# Shaping a minibinder against a glutathione S-transferase domain protein

An arginine stands on one of the target's helices, right beside a phenylalanine, offering a positive charge next to an aromatic surface. The target is a glutathione S-transferase N-terminal domain-containing protein from a Deltaproteobacteria bacterium.

Target sequence: MITLYAWNTPNGRKPLILLEELGAPYTLRPVPLDGAQKTPEFLKLNPNGKIPALVDSDGGEPIVVFESGAILQHLAERFGAFLPTSGQARASTLAWLHFQMSAVGPMAGQLGQFLRRHADDAVGIAHFREEVDRVYGVLNTRLGEAPYLGGDEVSIADFATWPWVDGRRFIQLDLERFPNVSDWFNRLGERPALRRAMDIKFTGV

Starting binder, 78 residues: MFFLVLLDEEDAQYFLRNFEWDLRMFLKKKKKDGDDKVSLKALAKFVKEFLEEFEEYFRNRAGDDDDDDDDDDDDDDF

Predicted structure:
């Protein structure tokens, strides 16, 4: 039994995409960002009080995973797909997964927060805009060298990164500046499983 | 959709800044496609789609208006 605790955010959508791509059975537990993620019960799943979190109860004692990148790696290893098992292909996939976790998400998220909550802080906005431009430029260069972030085949690195390109309007990012990212984004967006994942609604719980 | 999501001044200004940006991108794309003018029907469609997306954005963040200086970007959208 796989139980995913998530909400409609870029980080919450990463494991949904992978679960649909795997065709794996799972239960979605919506966790609205209204304080539910800060309850003592949820903090037992993620001490940082953030979504997503996952509980894997198959095969004995439950495995609890937090951090969207760790969840993707756990699922890919459990089902034997979307993460190469050895060699350069695995190393590259993990490197680009961690690039999403350490650079793409944090810099884009900080820019979005400043645009929304600190719009008068021109120095802060310029700082995070510059980093976002640089980081998405790094993605664009990589996607000019390979069809997917990890290499020749789609992987968890792509599924971690795609939602953070999908959300580009909230940081006022013109994707025409990054044509290789744009091509990759549109190609992945046509995958039936990815479309199913992005159509999942969290409201009405 | 229904418009029961209430915006404070800060979020209303964020909404307006994003509307201006998205409108510029929409008009830029029309000019790139060779269109010097935009029909009122095309503009109405753009406005409707913008409103639907931003309503969903604010609804999904309804509890995020507390004076929480936490880093929302690791867990949240932009």
């Amino acid at each position: 039994m796989i139980t995913l605790y998530a909400w409609n955010t870029p980080n919450g959508r990463k494991p949904l995409i992978l679960l649909e791509e795997l065709g794996a059975p799972y239960t979605l537990r919506p966790v609205p960002l209204d304080g539910a993620q800060k309850t003592p019960e949820f903090l037992k799943l993620n001490p940082n009080g953030k979504i997503p979190a996952l509980v894997d109860s198959d095969g004995g004692e439950p495995i609890v995973v937090f951090e969207s990148g760790a969840i993707l790696q756990h699922l890919a290893e459990r089902f034997g797909a979307f993460l190469p098992t050895s060699g350069q292909a695995r190393a590259s996939t993990l490197a680009w997964l961690h690039f999403q976790m350490s650079a793409v998400g944090p810099m884009a998220g900080q820019l979005g927060q400043f645009l929304r909550r600190h719009a008068d802080d021109a120095v802060g906005i310029a700082h995070f805009r510059e980093e976002v431009d640089r980081v998405y430029g790094v993605l664009n260069t990589r996607l000019g060298e390979a069809p997917y972030l990890g290499g020749d085949e789609v992987s968890i690195a792509d599924f971690a990164t795609w939602p953070w390109v999908d959300g580009r309007r909230f940081i006022q990012l013109d994707l025409e500046r990054f044509p290789n990212v744009s091509d990759w984004f549109n190609r992945l967006g046509e995958r039936p499983a990815l479309r199913r994942a992005m159509d999942i609604k969290f409201t009405g719980v | 959709m229904f418009f029961l999501v209430l915006l404070d001044e800060e979020d209303a200004q964020y909404f307006l800044r994003n509307f201006e940006w998205d409108l510029r991108m929409f008009l830029k794309k029309k000019k790139k496609d060779g269109d010097d003018k935009v029909s009122l029907k095309a503009l109405a469609k753009f406005v409707k789609e913008f409103l639907e997306e931003f309503e969903e954005y604010f609804r999904n963040r309804a509890g995020d208006d507390d004076d929480d200086d936490d880093d929302d970007d690791d867990d949240d959208d932009f």

Every structure here, and every gain, loss or tie, is computed rather than measured.

The arginine and phenylalanine are target Arg169 and Phe170. The site also includes Arg116, Arg117 and the acidic Asp174 and Glu176. The binder meets it with two helices and an aspartate-rich tail. Each candidate makes swaps in the reference, the best binder so far, which is initially the starting design.

## 1. Positions 64, 77 and 78

What comes of swapping aspartate 64 to asparagine, aspartate 77 to glutamate and phenylalanine 78 to arginine?

Result: The candidate ranks about the same, and the reference stays. Binder position 78 stops packing against target Trp164, while 64 and 77 remain marginal, suggesting that the terminal ring's contact is dispensable.

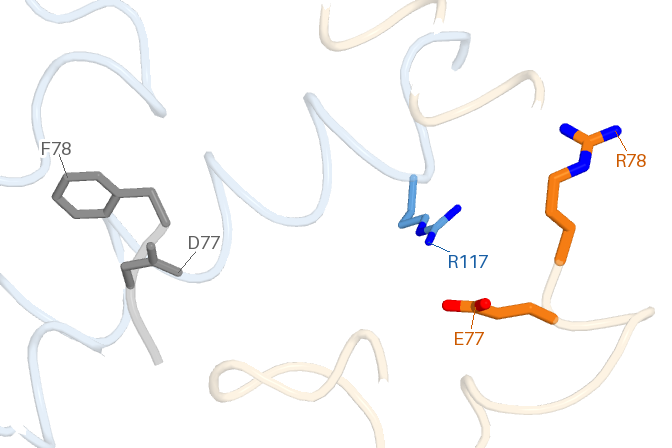
Phenylalanine 78 to arginine and aspartate 77 to glutamate near target Arg117, with old side chains gray, new ones orange and target residues blue. Throughout, dashed lines are the polar contacts of just the one model drawn; the text counts only contacts that most of the models share.

## 2. Positions 21, 73 and 77

How does the binder fare with tryptophan 21 to phenylalanine, aspartate 73 to serine and aspartate 77 to tryptophan?

Result: Predicted affinity holds level, so nothing is kept. Binder Phe21 covers target Gln172, Leu173 and Asp174 as tryptophan does, so a smaller ring seems sufficient. Neither tail swap makes a firm contact.

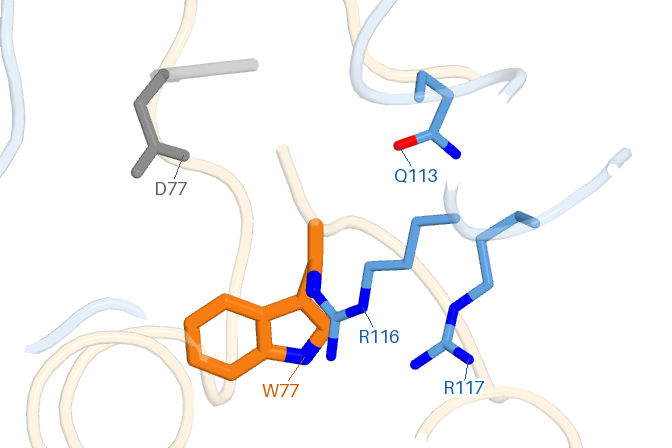
Aspartate 77 to tryptophan, with target Gln113, Arg116 and Arg117.

## 3. Positions 54 and 61

What about phenylalanine 54 to tyrosine and arginine 61 to lysine, both on the second helix?

Result: The pair is predicted to be harmless, but is not adopted. Binder Lys61 still lies against target Arg116. Target Arg169 loses its packing with binder position 54 and its salt bridge to binder Asp22. New contacts, including a hydrogen bond from binder Asn18 to target Gln172, may compensate.

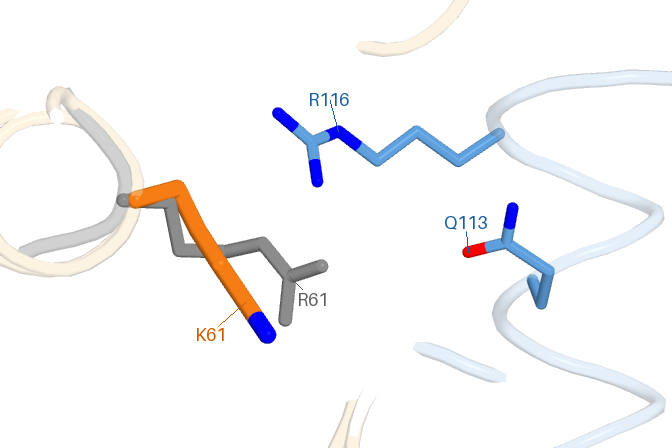
Arginine 61 to lysine, with target Gln113 and Arg116.

## 4. Position 75

What does aspartate 75 to asparagine do?

Result: The modelled interaction is about as strong, and the reference stands. This tail residue goes from grazing target Gly49 and Lys50 to grazing Gly109, so its charge appears to matter little.

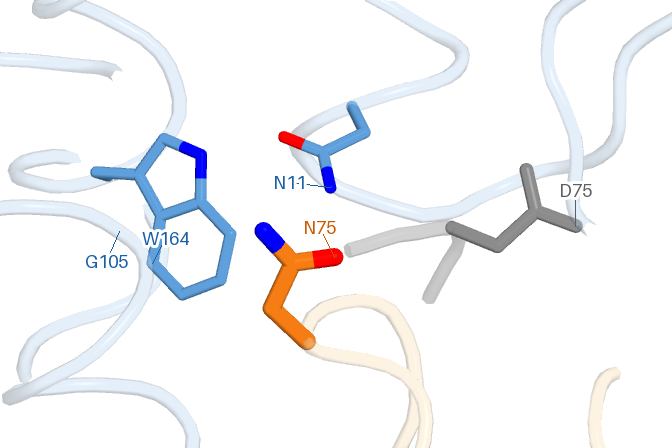
Aspartate 75 to asparagine, with target Asn11, Gly105 and Trp164.

## 5. Position 61

How does arginine 61 to alanine compare?

Result: Predicted affinity falls, and the swap is dropped. Binder Arg61 rests against target Arg116 despite their like charges, whereas alanine hardly reaches it. Since lysine is tolerated in candidate 3, the packing of a long side chain probably outweighs the repulsion.

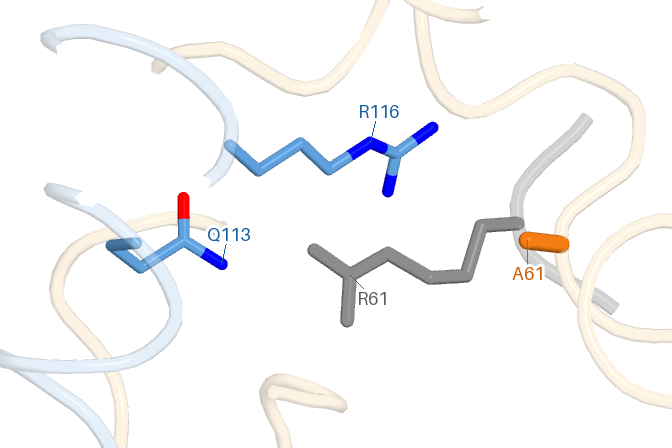
Arginine 61 to alanine, with target Gln113 and Arg116.

## 6. Positions 18 and 75

What follows from asparagine 18 to histidine with aspartate 75 to serine?

Result: The ranking is essentially unchanged, and neither swap is kept. On the binder's first helix, Asn18 only brushes the target, while His18 packs against target Arg169 and Phe170 and hydrogen-bonds to the Arg169 backbone. Binder Tyr14 loses its bond to the Phe170 backbone, perhaps cancelling the gain. Binder Ser75 stays peripheral.

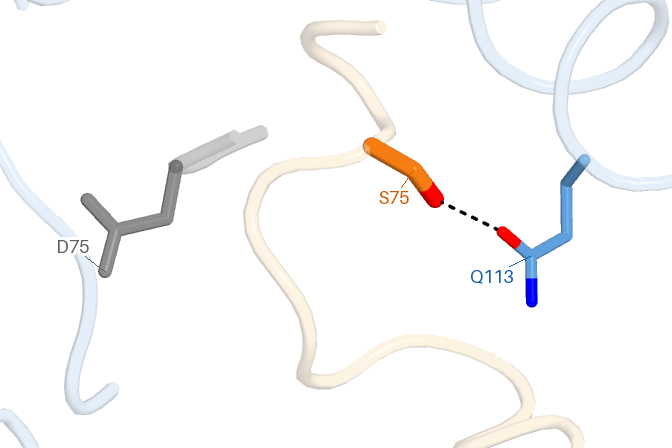
Aspartate 75 to serine, with target Gln113.

## 7. Positions 32, 58 and 73

What happens with lysine 32 to arginine, phenylalanine 58 to leucine and aspartate 73 to glycine?

Result: The candidate ranks worse and is set aside. In the reference, Lys32 forms a salt bridge with target Glu176, and the other two positions scarcely meet the target. The candidate cannot be placed reliably, so contacts do not explain the loss.

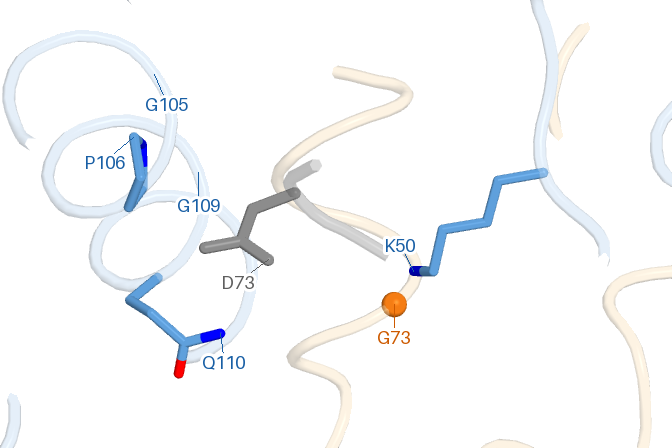
Aspartate 73 to glycine, overlaid on the reference pose, with target Lys50, Pro106 and Gln110.

## 8. Positions 32, 53 and 77

Where do lysine 32 to glutamine, glutamate 53 to lysine and aspartate 77 to serine lead?

Result: The modelled interaction gets weaker, and the reference remains. The new pose is uncertain, but the swaps remove the binder's charged partners for target Glu176 and Arg169. A lysine facing Arg169 would plausibly repel it, though no swap is tested alone.

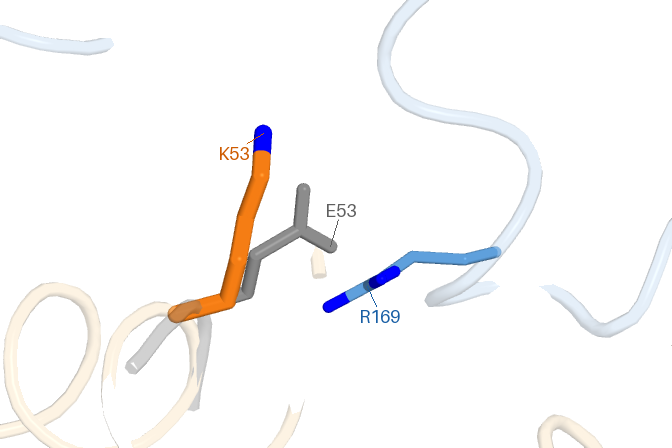
Glutamate 53 to lysine, with target Arg169.

## 9. Position 18

What is the effect of asparagine 18 to tyrosine?

Result: This swap is predicted to be harmful and is discarded. Unlike asparagine, the ring presses on target Arg169 and Phe170, but binder Phe54 loses its own contact with Phe170. A residue this large may displace a more useful neighbour.

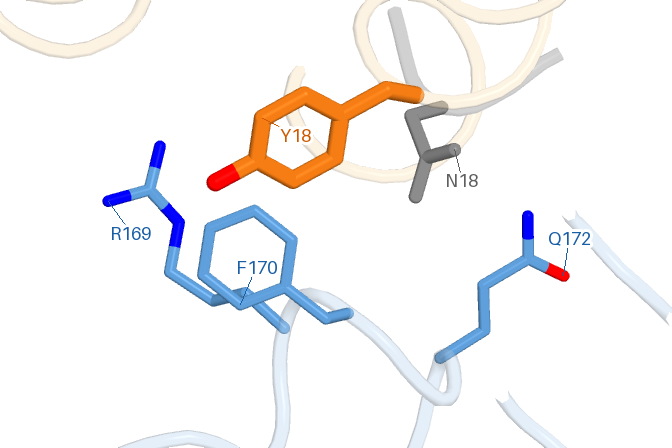
Asparagine 18 to tyrosine, with target Arg169, Phe170 and Gln172.

## 10. Positions 11, 32 and 78

How do aspartate 11 to tyrosine, lysine 32 to glutamate and phenylalanine 78 to glutamine fare together?

Result: Predicted affinity falls, so the reference stays. No dependable pose emerges. The original residues pair with target Arg116, pair with Glu176 and lean on Trp164, respectively. Lost salt bridges and an acid facing Glu176 are likely causes, but cannot be separated.

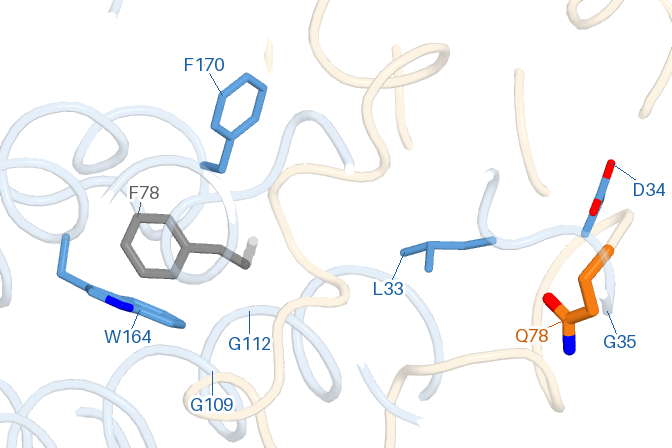
Phenylalanine 78 to glutamine, overlaid on the reference pose, with target Leu33, Trp164 and Phe170.

## 11. Positions 73 and 75

What comes of aspartate 73 to asparagine and aspartate 75 to serine?

Result: The candidate roughly ties with the reference and is not kept. Neither position holds the target firmly before or after, which may be why removing two tail charges makes so little difference.

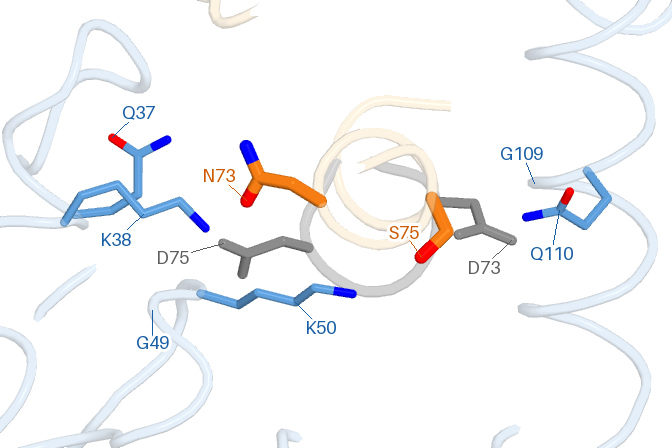
Aspartate 73 to asparagine and aspartate 75 to serine, with target Lys38, Lys50 and Gln110.

## 12. Positions 28, 75 and 77

What about lysine 28 to glutamate, aspartate 75 to asparagine and aspartate 77 to glutamate?

Result: The set is predicted to be harmless, leaving the reference in place. Binder position 28 loses its salt bridge to target Asp174, and both tail residues stay loose. The contacts do not explain why this charge reversal is tolerated.

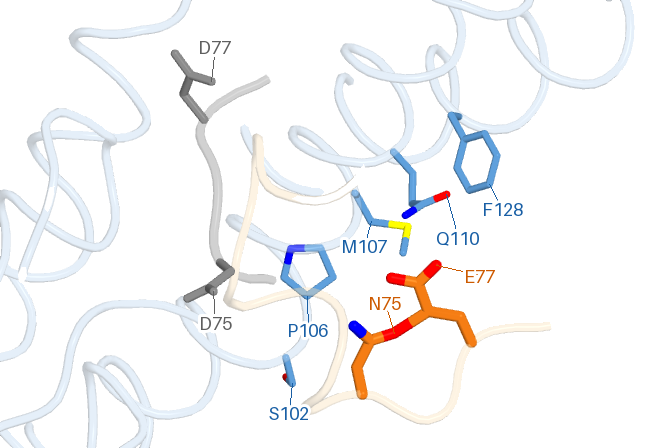
Aspartate 75 to asparagine and aspartate 77 to glutamate, with target Pro106, Met107 and Gln110.

## 13. Positions 21, 63 and 65

What follows from tryptophan 21 to threonine, glycine 63 to arginine and aspartate 65 to tryptophan?

Result: The candidate ranks far worse and is dropped. Its placement is uncertain. Threonine is probably too small to replace the ring lying on target Gln172, Leu173 and Asp174, but two bulky additions at lightly touching loop positions could also be responsible.

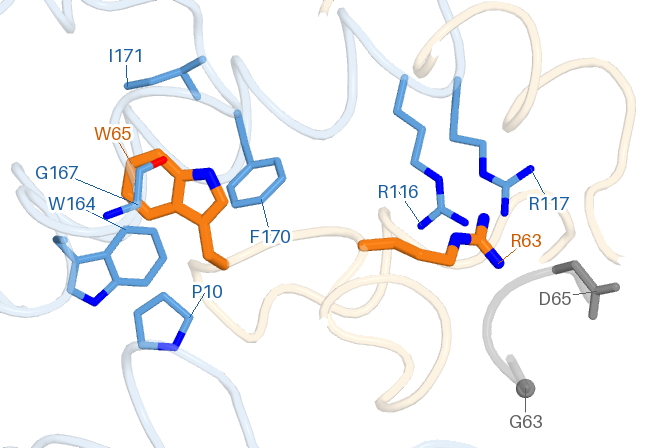
Aspartate 65 to tryptophan and glycine 63 to arginine, overlaid on the reference pose, with target Arg116, Arg117 and Trp164.

## 14. Position 18

What is the effect of asparagine 18 to serine?

Result: Predicted affinity rises, and this candidate becomes the reference. Asparagine brushes target Arg169, Phe170 and Gln172, and serine only Gln172, so no new contact explains the gain. With histidine tolerated and tyrosine unfavorable, a small residue may let the helix settle more comfortably.

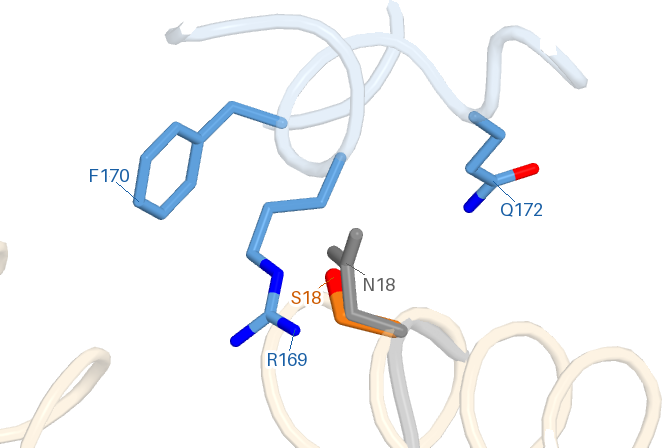
Asparagine 18 to serine, with target Arg169, Phe170 and Gln172.

## 15. Positions 28, 60 and 77

What happens with lysine 28 to arginine, asparagine 60 to alanine and aspartate 77 to tryptophan?

Result: The modelled interaction gets stronger, and all three swaps carry forward. Binder Arg28, with its broad charged tip, bridges target Glu176 as well as Asp174. Binder Ala60 gives up packing against target Trp7 and Asn8 but keeps its backbone hydrogen bond to Trp7. In the tail, Trp77 skims target Thr9 and Pro10, and Asp76 meets target Asn11. The added bridge may help, but is not isolated.

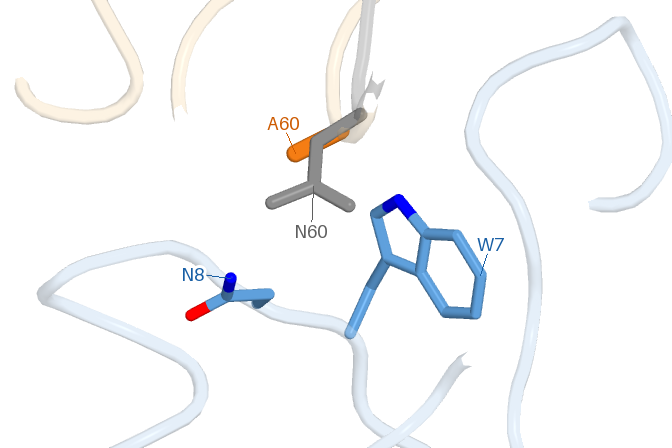
Asparagine 60 to alanine, with target Trp7 and Asn8.

## 16. Positions 50 and 53

How do phenylalanine 50 to valine and glutamate 53 to aspartate fare?

Result: Together they are predicted to be helpful, and both join the reference. The shorter binder Asp53 keeps the salt bridge to target Arg169 while leaving Phe170, and Val50 just reaches Arg169. Binder Trp77 gains packing against target Arg116, while binder Asp8 loses a bridge to target Arg117. These trades offer no clear explanation.

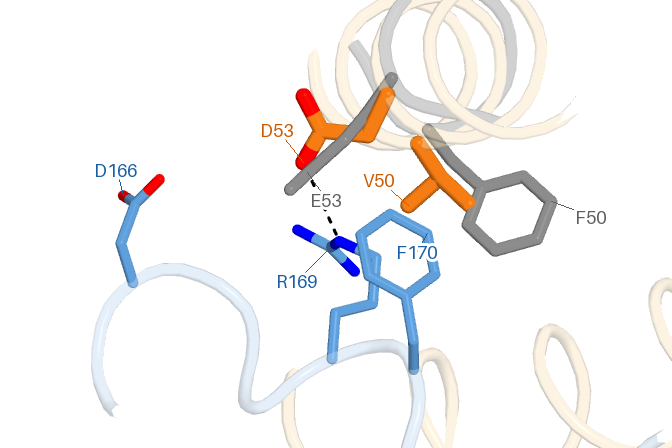
Glutamate 53 to aspartate and phenylalanine 50 to valine, with target Asp166, Arg169 and Phe170.

## 17. Positions 21, 22 and 25

Where do tryptophan 21 to phenylalanine, aspartate 22 to glutamate and methionine 25 to leucine lead?

Result: The candidate ranks better and takes over as the reference. Each position keeps its target partners: Gln172 through Asp174 for Phe21, Arg169 for Glu22 and Asp174 for Leu25. The tail loses some packing. A subtly better fit of the first helix is possible, but no single swap can be credited.

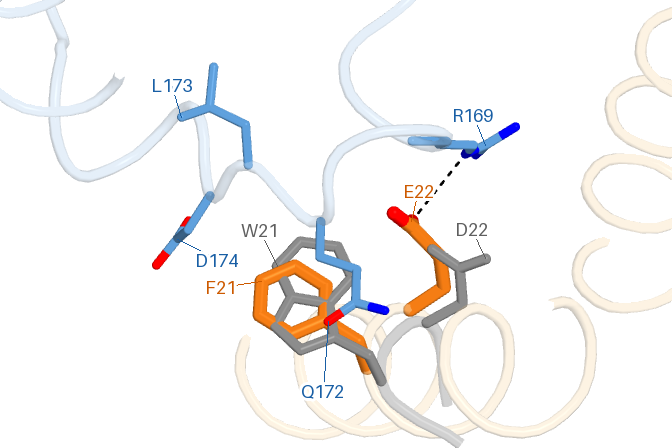
Tryptophan 21 to phenylalanine and aspartate 22 to glutamate, with target Arg169, Gln172, Leu173 and Asp174.

## 18. Positions 49, 57 and 74

What comes of glutamate 49 to serine, tyrosine 57 to methionine and aspartate 74 to valine?

Result: Predicted affinity stays about level, and the reference holds. Binder Ser49 gains hydrogen bonding to target Arg169, and Val74 settles against target Gly109 and Gln113. Binder Met57 keeps target Phe170 but loses Arg116, which may offset those gains.

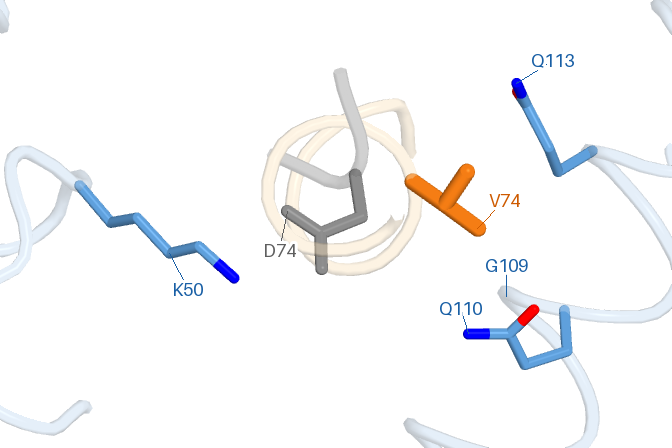
Aspartate 74 to valine, with target Lys50, Gly109, Gln110 and Gln113.

## The resulting design

Candidate 17 is the overall best and ranks far better than the start, with a confidently predicted interface. It carries the swaps of candidates 14 through 17.

Final binder: MFFLVLLDEEDAQYFLRSFEFELRLFLRKKKKDGDDKVSLKALAKFVKEVLEDFEEYFRARAGDDDDDDDDDDDDDWF

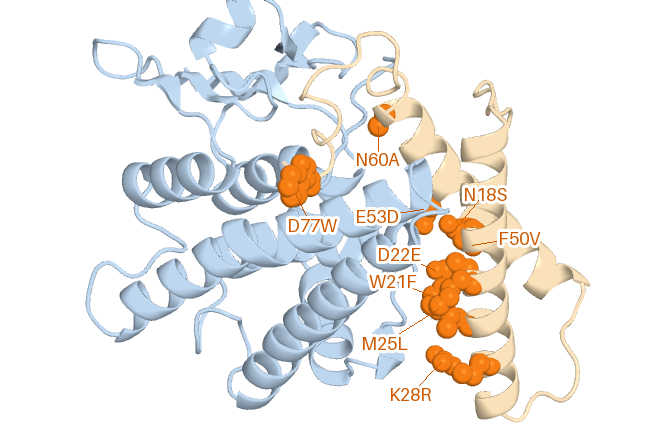
The whole final complex, with the target pale blue, the binder pale orange and side chains that differ from the start as orange spheres.

## What does this target want from a binder?

The predictions favor acids facing the target's arginines: binder Glu10 and Asp11 at the Arg116 and Arg117 pair, and binder Glu22 and Asp53 at Arg169. Target Asp174 and Glu176 are matched by basic residues, binder Arg28 and Lys32.

Aromatic rings supply much of the modelled packing. Binder Tyr14 lies on target Leu115 and Arg116, binder Phe54 and Tyr57 share target Phe170, and binder Phe21 covers the target's 172 to 174 loop, with nonpolar Leu25 alongside. Binder Tyr14, Arg17 and Ala60 add hydrogen bonds involving backbone atoms. The predictions also favor a small side chain at binder position 18 and, in the starting design, a long one at 61. The tail accepts many swaps, and its contacts vary between poses.

The clearest things to avoid in the binder are tyrosine at 18 and alanine at 61, each predicted to be harmful alone. With less certainty, since they come in combinations, the predictions also disfavor removing the ring at 21, losing the acid at 11 and reversing the charge at 32 or 53.